# Tuning a nanobody against a bacterial acylphosphatase

The starting design was a 114-residue nanobody set against a mostly helical patch of a bacterial acylphosphatase. All structures and binding outcomes here were computed, and none was measured.

Target: MQELRAIIHGKVQRVWFRKWTCELAKELGVTGWVRNRPDGHVEALAQGEPMVLKLFAARLHEGPLLARVSRVESTIGELREHFDSFTTWRQKL

Starting nanobody: DVQLQESGGGLVQAGGSLRLSCAASGSILSLILIGWWRQAPGKEREFVARIIRGVPPLLADSVKGRFTISIDSAENTLALQMNRLKPEDTAVYYCFAMTTPKYWGQGTQVTVSS

Predicted starting complex, target first:
Amino acid sequence: MQELRAIIHGKVQRVWFRKWTCELAKELGVTGWVRNRPDGHVEALAQGEPMVLKLFAARLHEGPLLARVSRVESTIGELREHFDSFTTWRQKL
Amino acid sequence: DVQLQESGGGLVQAGGSLRLSCAASGSILSLILIGWWRQAPGKEREFVARIIRGVPPLLADSVKGRFTISIDSAENTLALQMNRLKPEDTAVYYCFAMTTPKYWGQGTQVTVSS
């Protein structure tokens, strides 16, 4: 069980990226979250088995149909916090 | 390219069973992830189940205990055994495979009558 953190660059907001990521998480069975950043990027955190996280990261390079992904920065490490589901992360509560 | 073809759909009474199959153009065991989505008329598509090599099968909560997903390597097919079917299981069922790109079949209709 490991944790992937990713920052997705490009035309990635207002293109259904977060919904697309939630569907991907269902298929892979990963937990975590996805959010839009104020700087225009999308940020995702995924927890799961290493092979599944590799698939997750690879798919982020493609994104949904309307997205134009220019770069994906990702790291894999140990879990900091356990998540029970995959959701769109709220800025506050 | 991977080509996928579903079969086994049809009309069944509630409480009944159906077995769906998905044939793949290449060796199904070479695919990293293969599974099923479904879509009822006027609704968003819904994840059903998938298999990843070396990982236990995953099924959606709505079908756990009723559906079983498996690979028949001799027939080179993915199977979905659907038991205790309900009217809300009525949908077009799509086979999909995920390598780097994602591939879809054409879909097979499942209709469950009350």

Numbering runs sequentially along each chain, not by an antibody scheme.

The interface centred on target Glu27. The binder's Trp37, Phe47, Phe96 and Met98 packed against it, Trp37 also hydrogen-bonded to it, and Lys102 formed a salt bridge with it. Binder Arg50 hydrogen-bonded to the backbone of target Glu27 and Leu28, while framework residues Glu44 and Arg45 paired with target Lys19 and Glu23, respectively. This design was the first incumbent, the best so far, on which variants were built.

## 1. M98L/K102Y

In CDR3, Met98 lay against target Leu24, Glu27 and Arg59, and Lys102 paired with Glu27. Together, the mutations were predicted to be highly detrimental to binding. No reliable complex emerged. Tyrosine cannot replace lysine's positive charge, a plausible cause, though M98L may have contributed.

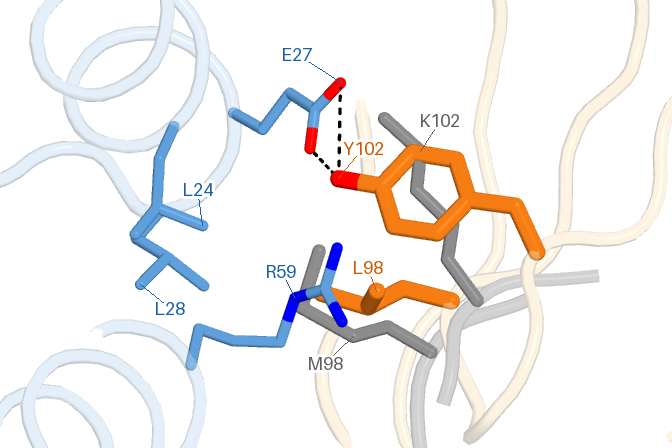
M98L/K102Y near target Leu24, Glu27, Leu28 and Arg59, with old side chains gray, new ones orange and target residues blue. Each close-up shows one of several predicted models, with close polar atoms joined by dashes; the text counts only contacts that most of the models share.

## 2. I32V/M98I

Ile32 in CDR1 grazed target Leu55, and Met98 reached Leu24, Glu27 and Arg59. With both replaced, modelled binding rose. Val32 settled onto target Leu55, Ile98 kept only the Arg59 contact, and binder Phe47 gained packing on target Lys26. The compact, branched side chains may have allowed a closer fit. This variant became the incumbent.

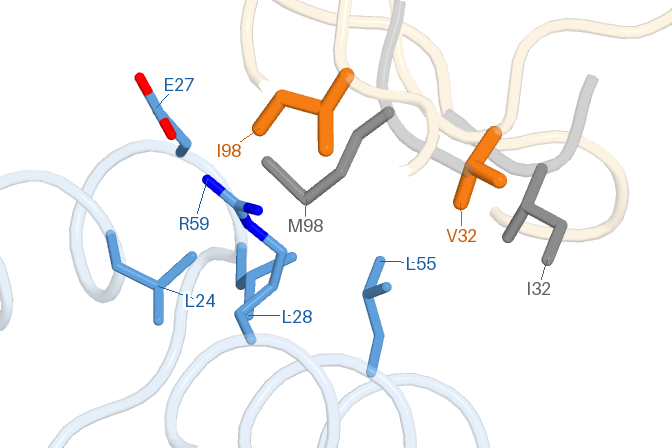
I32V/M98I beside target Leu24, Glu27, Leu28, Leu55 and Arg59.

## 3. L33Y/V55A

Leu33 in CDR1 brushed target Glu27 and Leu28, and Val55 in CDR2 brushed Met51 and Val52. Predicted affinity fell sharply. The model could not place the binder with confidence. Tyrosine may have crowded the central contact, or alanine may have offered too little nonpolar surface.

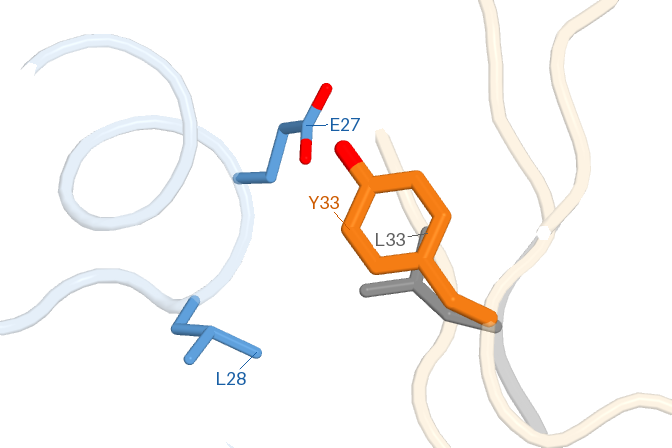
L33Y, laid onto the incumbent's pose, near target Glu27 and Leu28.

## 4. R50K/P101L

Arg50 in CDR2 packed on target Glu27 and bonded to the backbone there and at Leu28. Pro101 in CDR3 skimmed target Arg59 and Glu62. The variant was predicted to engage far less tightly than the incumbent, and its pose was uncertain. Lysine keeps the charge but lacks arginine's broad guanidinium group, which can bridge neighbouring backbone carbonyls.

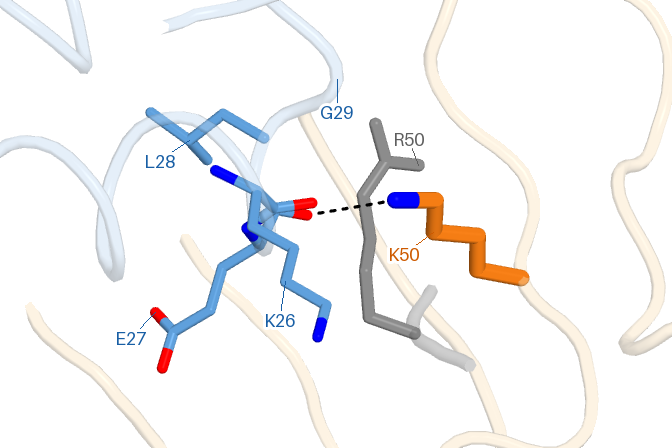
R50K beside target Lys26, Glu27, Leu28 and Gly29.

## 5. V55K/L58V

Both CDR2 residues made light contact, Val55 with target Met51 and Val52, and Leu58 with the stretch from Lys26 to Gly29. The computed verdict was a steep decline, with no dependable pose. A charge facing nonpolar residues could have been costly, as could shortening Leu58.

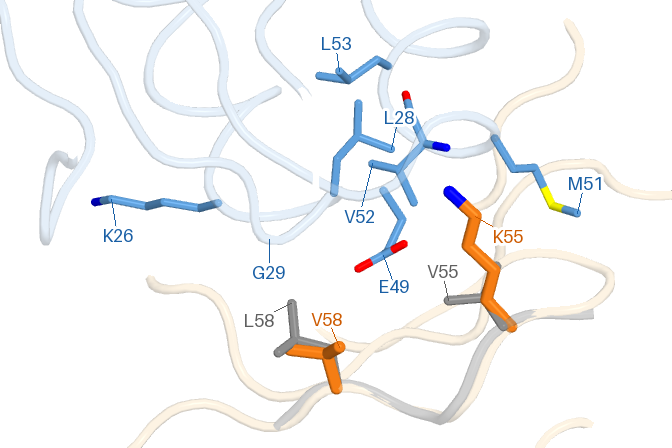
V55K/L58V, laid onto the incumbent's pose, near target Lys26, Leu28, Gly29, Met51 and Val52.

## 6. R50K/P101S

Arg50 held the target backbone at Glu27 and Leu28, while Pro101 sat loosely by target Arg59 and Glu62. This pair was predicted to harm binding severely, and no convincing complex formed. R50K had now fared badly with two different partners, which pointed to the arginine, although both variants also removed the proline.

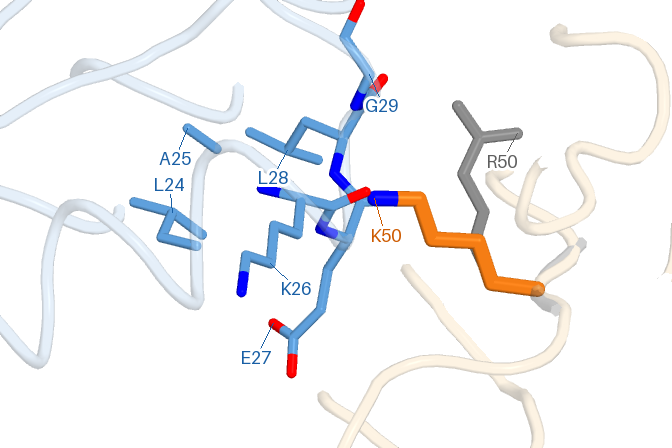
R50K, laid onto the incumbent's pose, beside target residues Leu24 through Gly29.

## 7. G54D/K102R

Gly54 in CDR2 just reached target Met51, and Lys102 formed its salt bridge with Glu27. Binding dropped in the model. Arg102 preserved the bridge but came close to target Arg59, where like charges may have repelled. Asp54 found no stable contact, and binder Phe47 lost its packing on target Lys26.

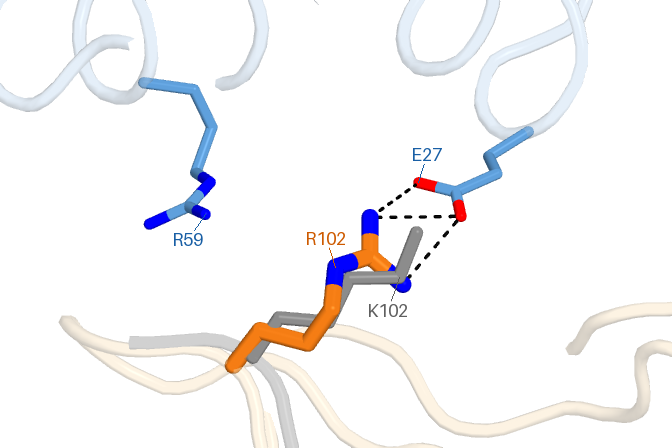
K102R with target Glu27 and Arg59.

## 8. L33I/F96G

Leu33 lightly touched target Glu27 and Leu28, while Phe96 rested on Glu27. Predicted affinity went down. Binder Ile33 and Ile52 packed on target Leu55, and Thr100 gained a hydrogen bond to target Glu62. However, Gly96 made no lasting contact, Trp37 and Arg45 let go of target Glu23, and Phe47 left target Lys26. Removing the ring may have tipped the binder away from its framework contacts.

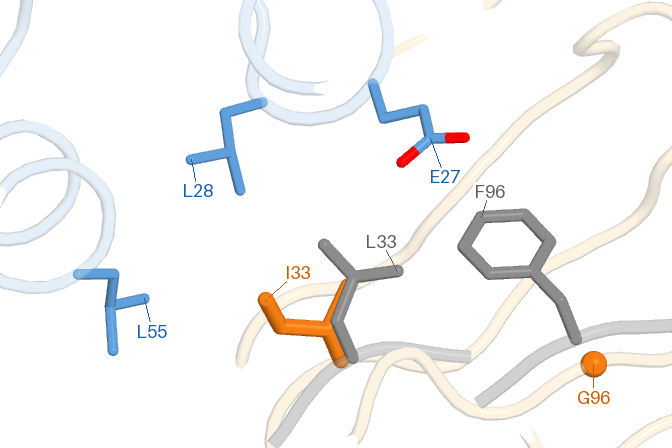
L33I/F96G near target Glu27, Leu28 and Leu55.

## 9. L58Y/K102S

Leu58 skirted target Lys26 through Gly29, and Lys102 paired with Glu27. The variant was expected to bind much less tightly than the incumbent. Its placement was unreliable. Serine cannot make the salt bridge, and tyrosine may have been too bulky at position 58.

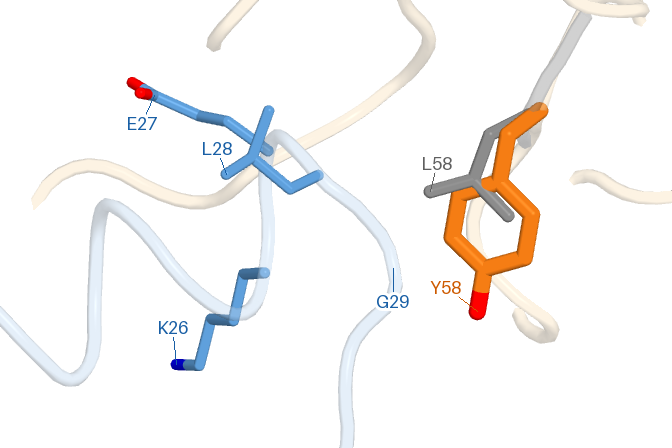
L58Y, laid onto the incumbent's pose, near target Lys26 through Gly29.

## 10. T100R/K102S

Thr100 in CDR3 made a backbone hydrogen bond with target Arg59, and Lys102 bridged to Glu27. The prediction was a large decline, without a trustworthy pose. Moving the positive charge along the loop evidently did not substitute for Lys102, and it may have introduced repulsion from target Arg59.

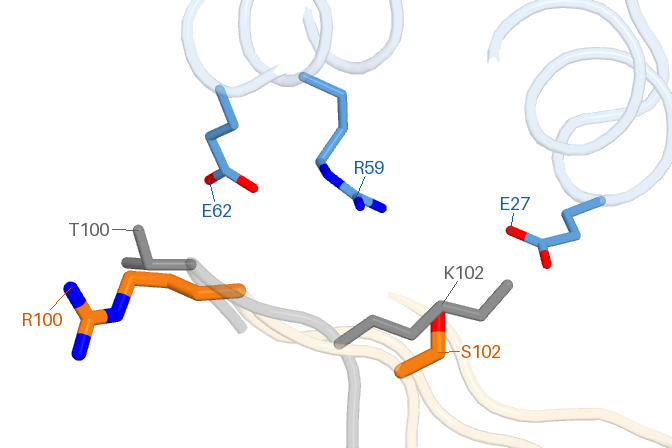
T100R/K102S near target Glu27, Arg59 and Glu62.

## 11. I52V/R53Q

In CDR2, Ile52 grazed target Leu28 and Leu55, and Arg53 grazed Met51. These mutations were predicted to be detrimental. Val52 packed on target Met51 and Val52, while Gln53 stayed marginal. Binder Leu33 gained packing on target Leu28, but Phe47 lost target Lys26. These mixed changes did not clearly explain the decline.

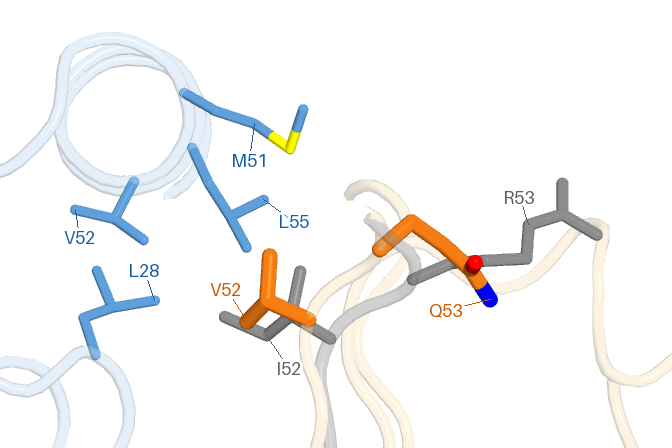
I52V/R53Q beside target Leu28, Met51, Val52 and Leu55.

## 12. R53P/P101I

Arg53 had only a glancing contact with target Met51, as did Pro101 with Arg59 and Glu62. Modelled binding rose. Pro53 had no consistent target contact and Ile101 remained peripheral, but binder Ile52 now packed on target Leu55. Proline may have shaped CDR2 to bring that isoleucine in, though neither mutation was tested alone. Both were carried forward in the new incumbent.

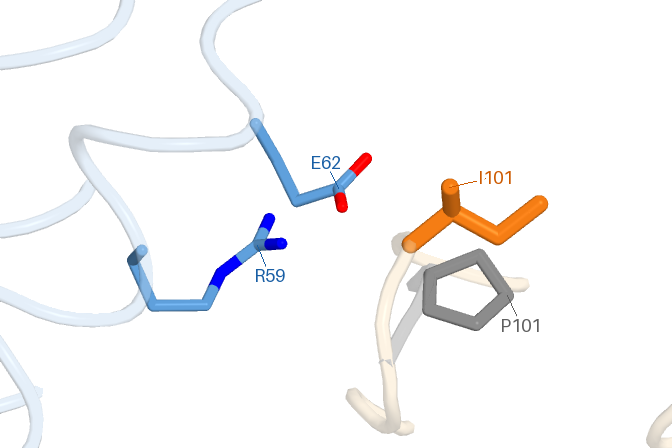
P101I near target Arg59 and Glu62.

## 13. L58M/F96Y

Leu58 lay lightly along target Lys26 through Gly29, and Phe96 packed on Glu27. Predicted affinity plunged, and the model found no secure arrangement. The contacts did not explain so large an effect from conservative swaps, although tyrosine's hydroxyl might fit poorly beside the closely surrounded glutamate.

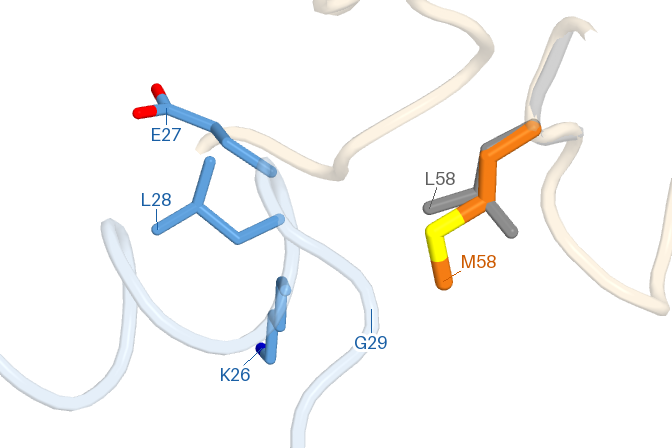
L58M, laid onto the incumbent's pose, near target Lys26 through Gly29.

## 14. V32W/V55I

Val32 sat on target Leu55, and Val55 by now sat on target Met51. The variant was predicted to engage more tightly than the incumbent. Trp32 spread across target Leu55, Ala58 and Arg59, and Ile55 kept Met51, while binder Arg50 lost its packing on Glu27 but retained its backbone bonds. The broad indole ring probably covered more of the helix, though Ile55 may also have helped. This became the incumbent.

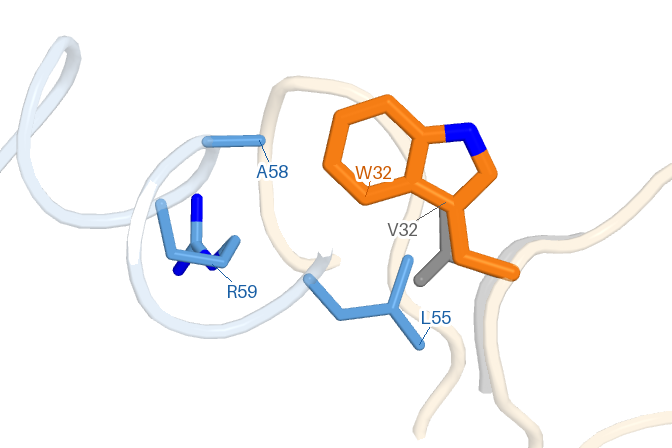
V32W against target Leu55, Ala58 and Arg59.

## 15. L33H/K102Y

Leu33 now packed on target Glu27, the salt-bridge partner of Lys102. The computed outcome was a major decline, and the pose was unresolved. Both mutations disturbed the same glutamate, plausibly costing it nonpolar cover and a countercharge at once.

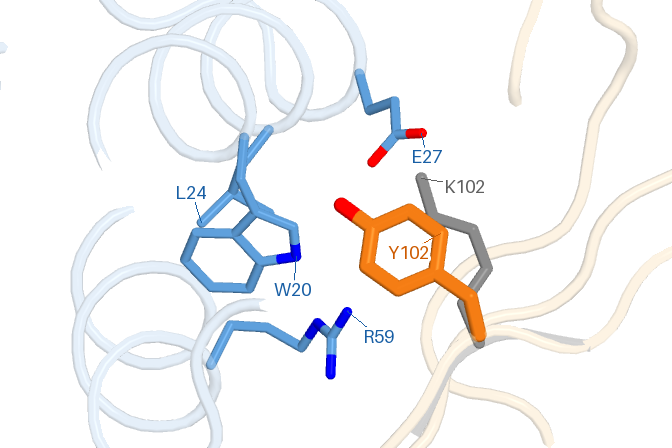
K102Y, laid onto the incumbent's pose, near target Trp20, Leu24, Glu27 and Arg59.

## 16. L33E/K102Q

Leu33 and Lys102 both met target Glu27, by packing and charge pairing respectively. Their replacement was predicted to be strongly detrimental, leaving no credible complex. Glutamine can hydrogen-bond but is neutral, and Glu33 would likely have put one acid beside another.

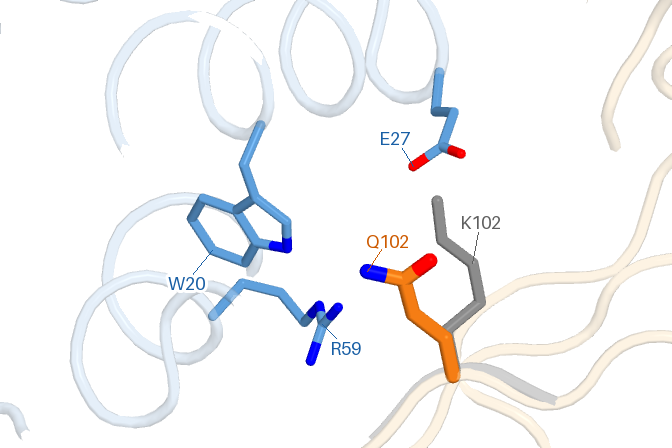
K102Q, laid onto the incumbent's pose, near target Trp20, Glu27 and Arg59.

## 17. W32M/K102A

Trp32 covered target Leu55, Ala58 and Arg59, and Lys102 held Glu27. Binding fell steeply in the model, with no well-defined pose. Methionine offers less surface than tryptophan, but smaller residues had supported a complex at position 32, so the lost lysine was the likelier cause.

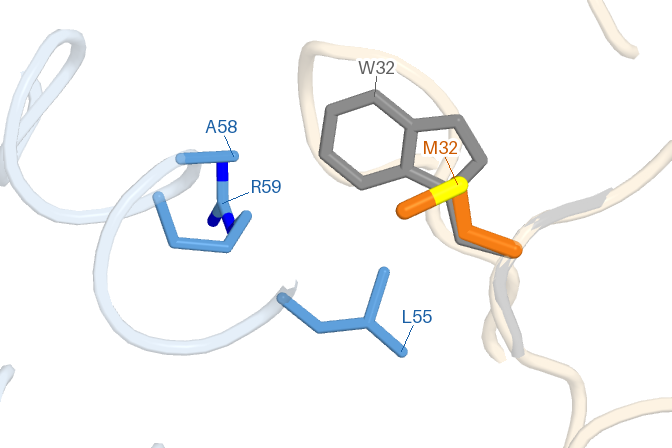
W32M, laid onto the incumbent's pose, near target Leu55, Ala58 and Arg59.

## What this target wants

The best design was variant 14, which carried I32W/R53P/V55I/M98I/P101I relative to the start. It had a confidently modelled interface and was predicted to bind far better than the starting nanobody.

Final nanobody: DVQLQESGGGLVQAGGSLRLSCAASGSILSLWLIGWWRQAPGKEREFVARIIPGIPPLLADSVKGRFTISIDSAENTLALQMNRLKPEDTAVYYCFAITTIKYWGQGTQVTVSS

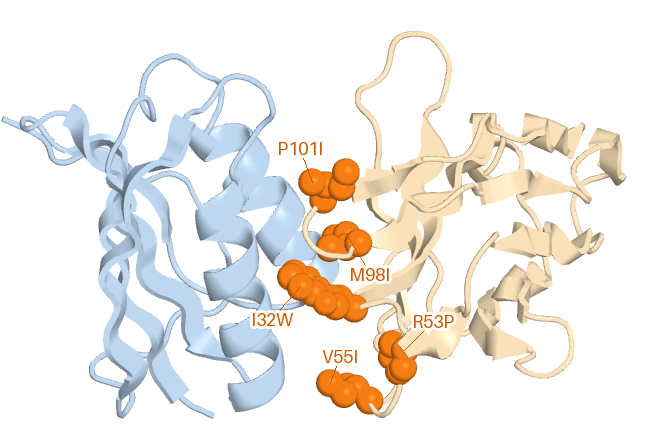
The final complex, with the target pale blue, the binder pale orange and side chains that differ from the start shown as orange spheres.

The predictions favored surrounding target Glu27 with the binder's aromatic Trp37, Phe47 and Phe96, nonpolar Leu33 and positively charged Lys102. Every variant with a neutral residue at 102 lost its reliable pose, while the arginine variant kept the salt bridge but was predicted to bind less well. Binder Arg50 anchored the target backbone at Glu27 and Leu28, and Arg45 paired with target Glu23.

On the neighbouring target helix, the predictions favored hydrophobic coverage: binder Trp32 over Leu55, Ala58 and Arg59, Ile52 on Leu55, Ile55 on Met51, Ile98 on Arg59 and Ile101 on Glu62. Binder Thr100 added a backbone hydrogen bond with target Arg59, and Pro53 may have helped shape CDR2.

They disfavored neutralizing Lys102, swapping Arg50 for lysine, replacing Leu33, Leu58 or Phe96, putting alanine or lysine at binder position 55, and adding positive charge near target Arg59. Because mutations always came in pairs, each of these preferences is an inference, best supported for Lys102.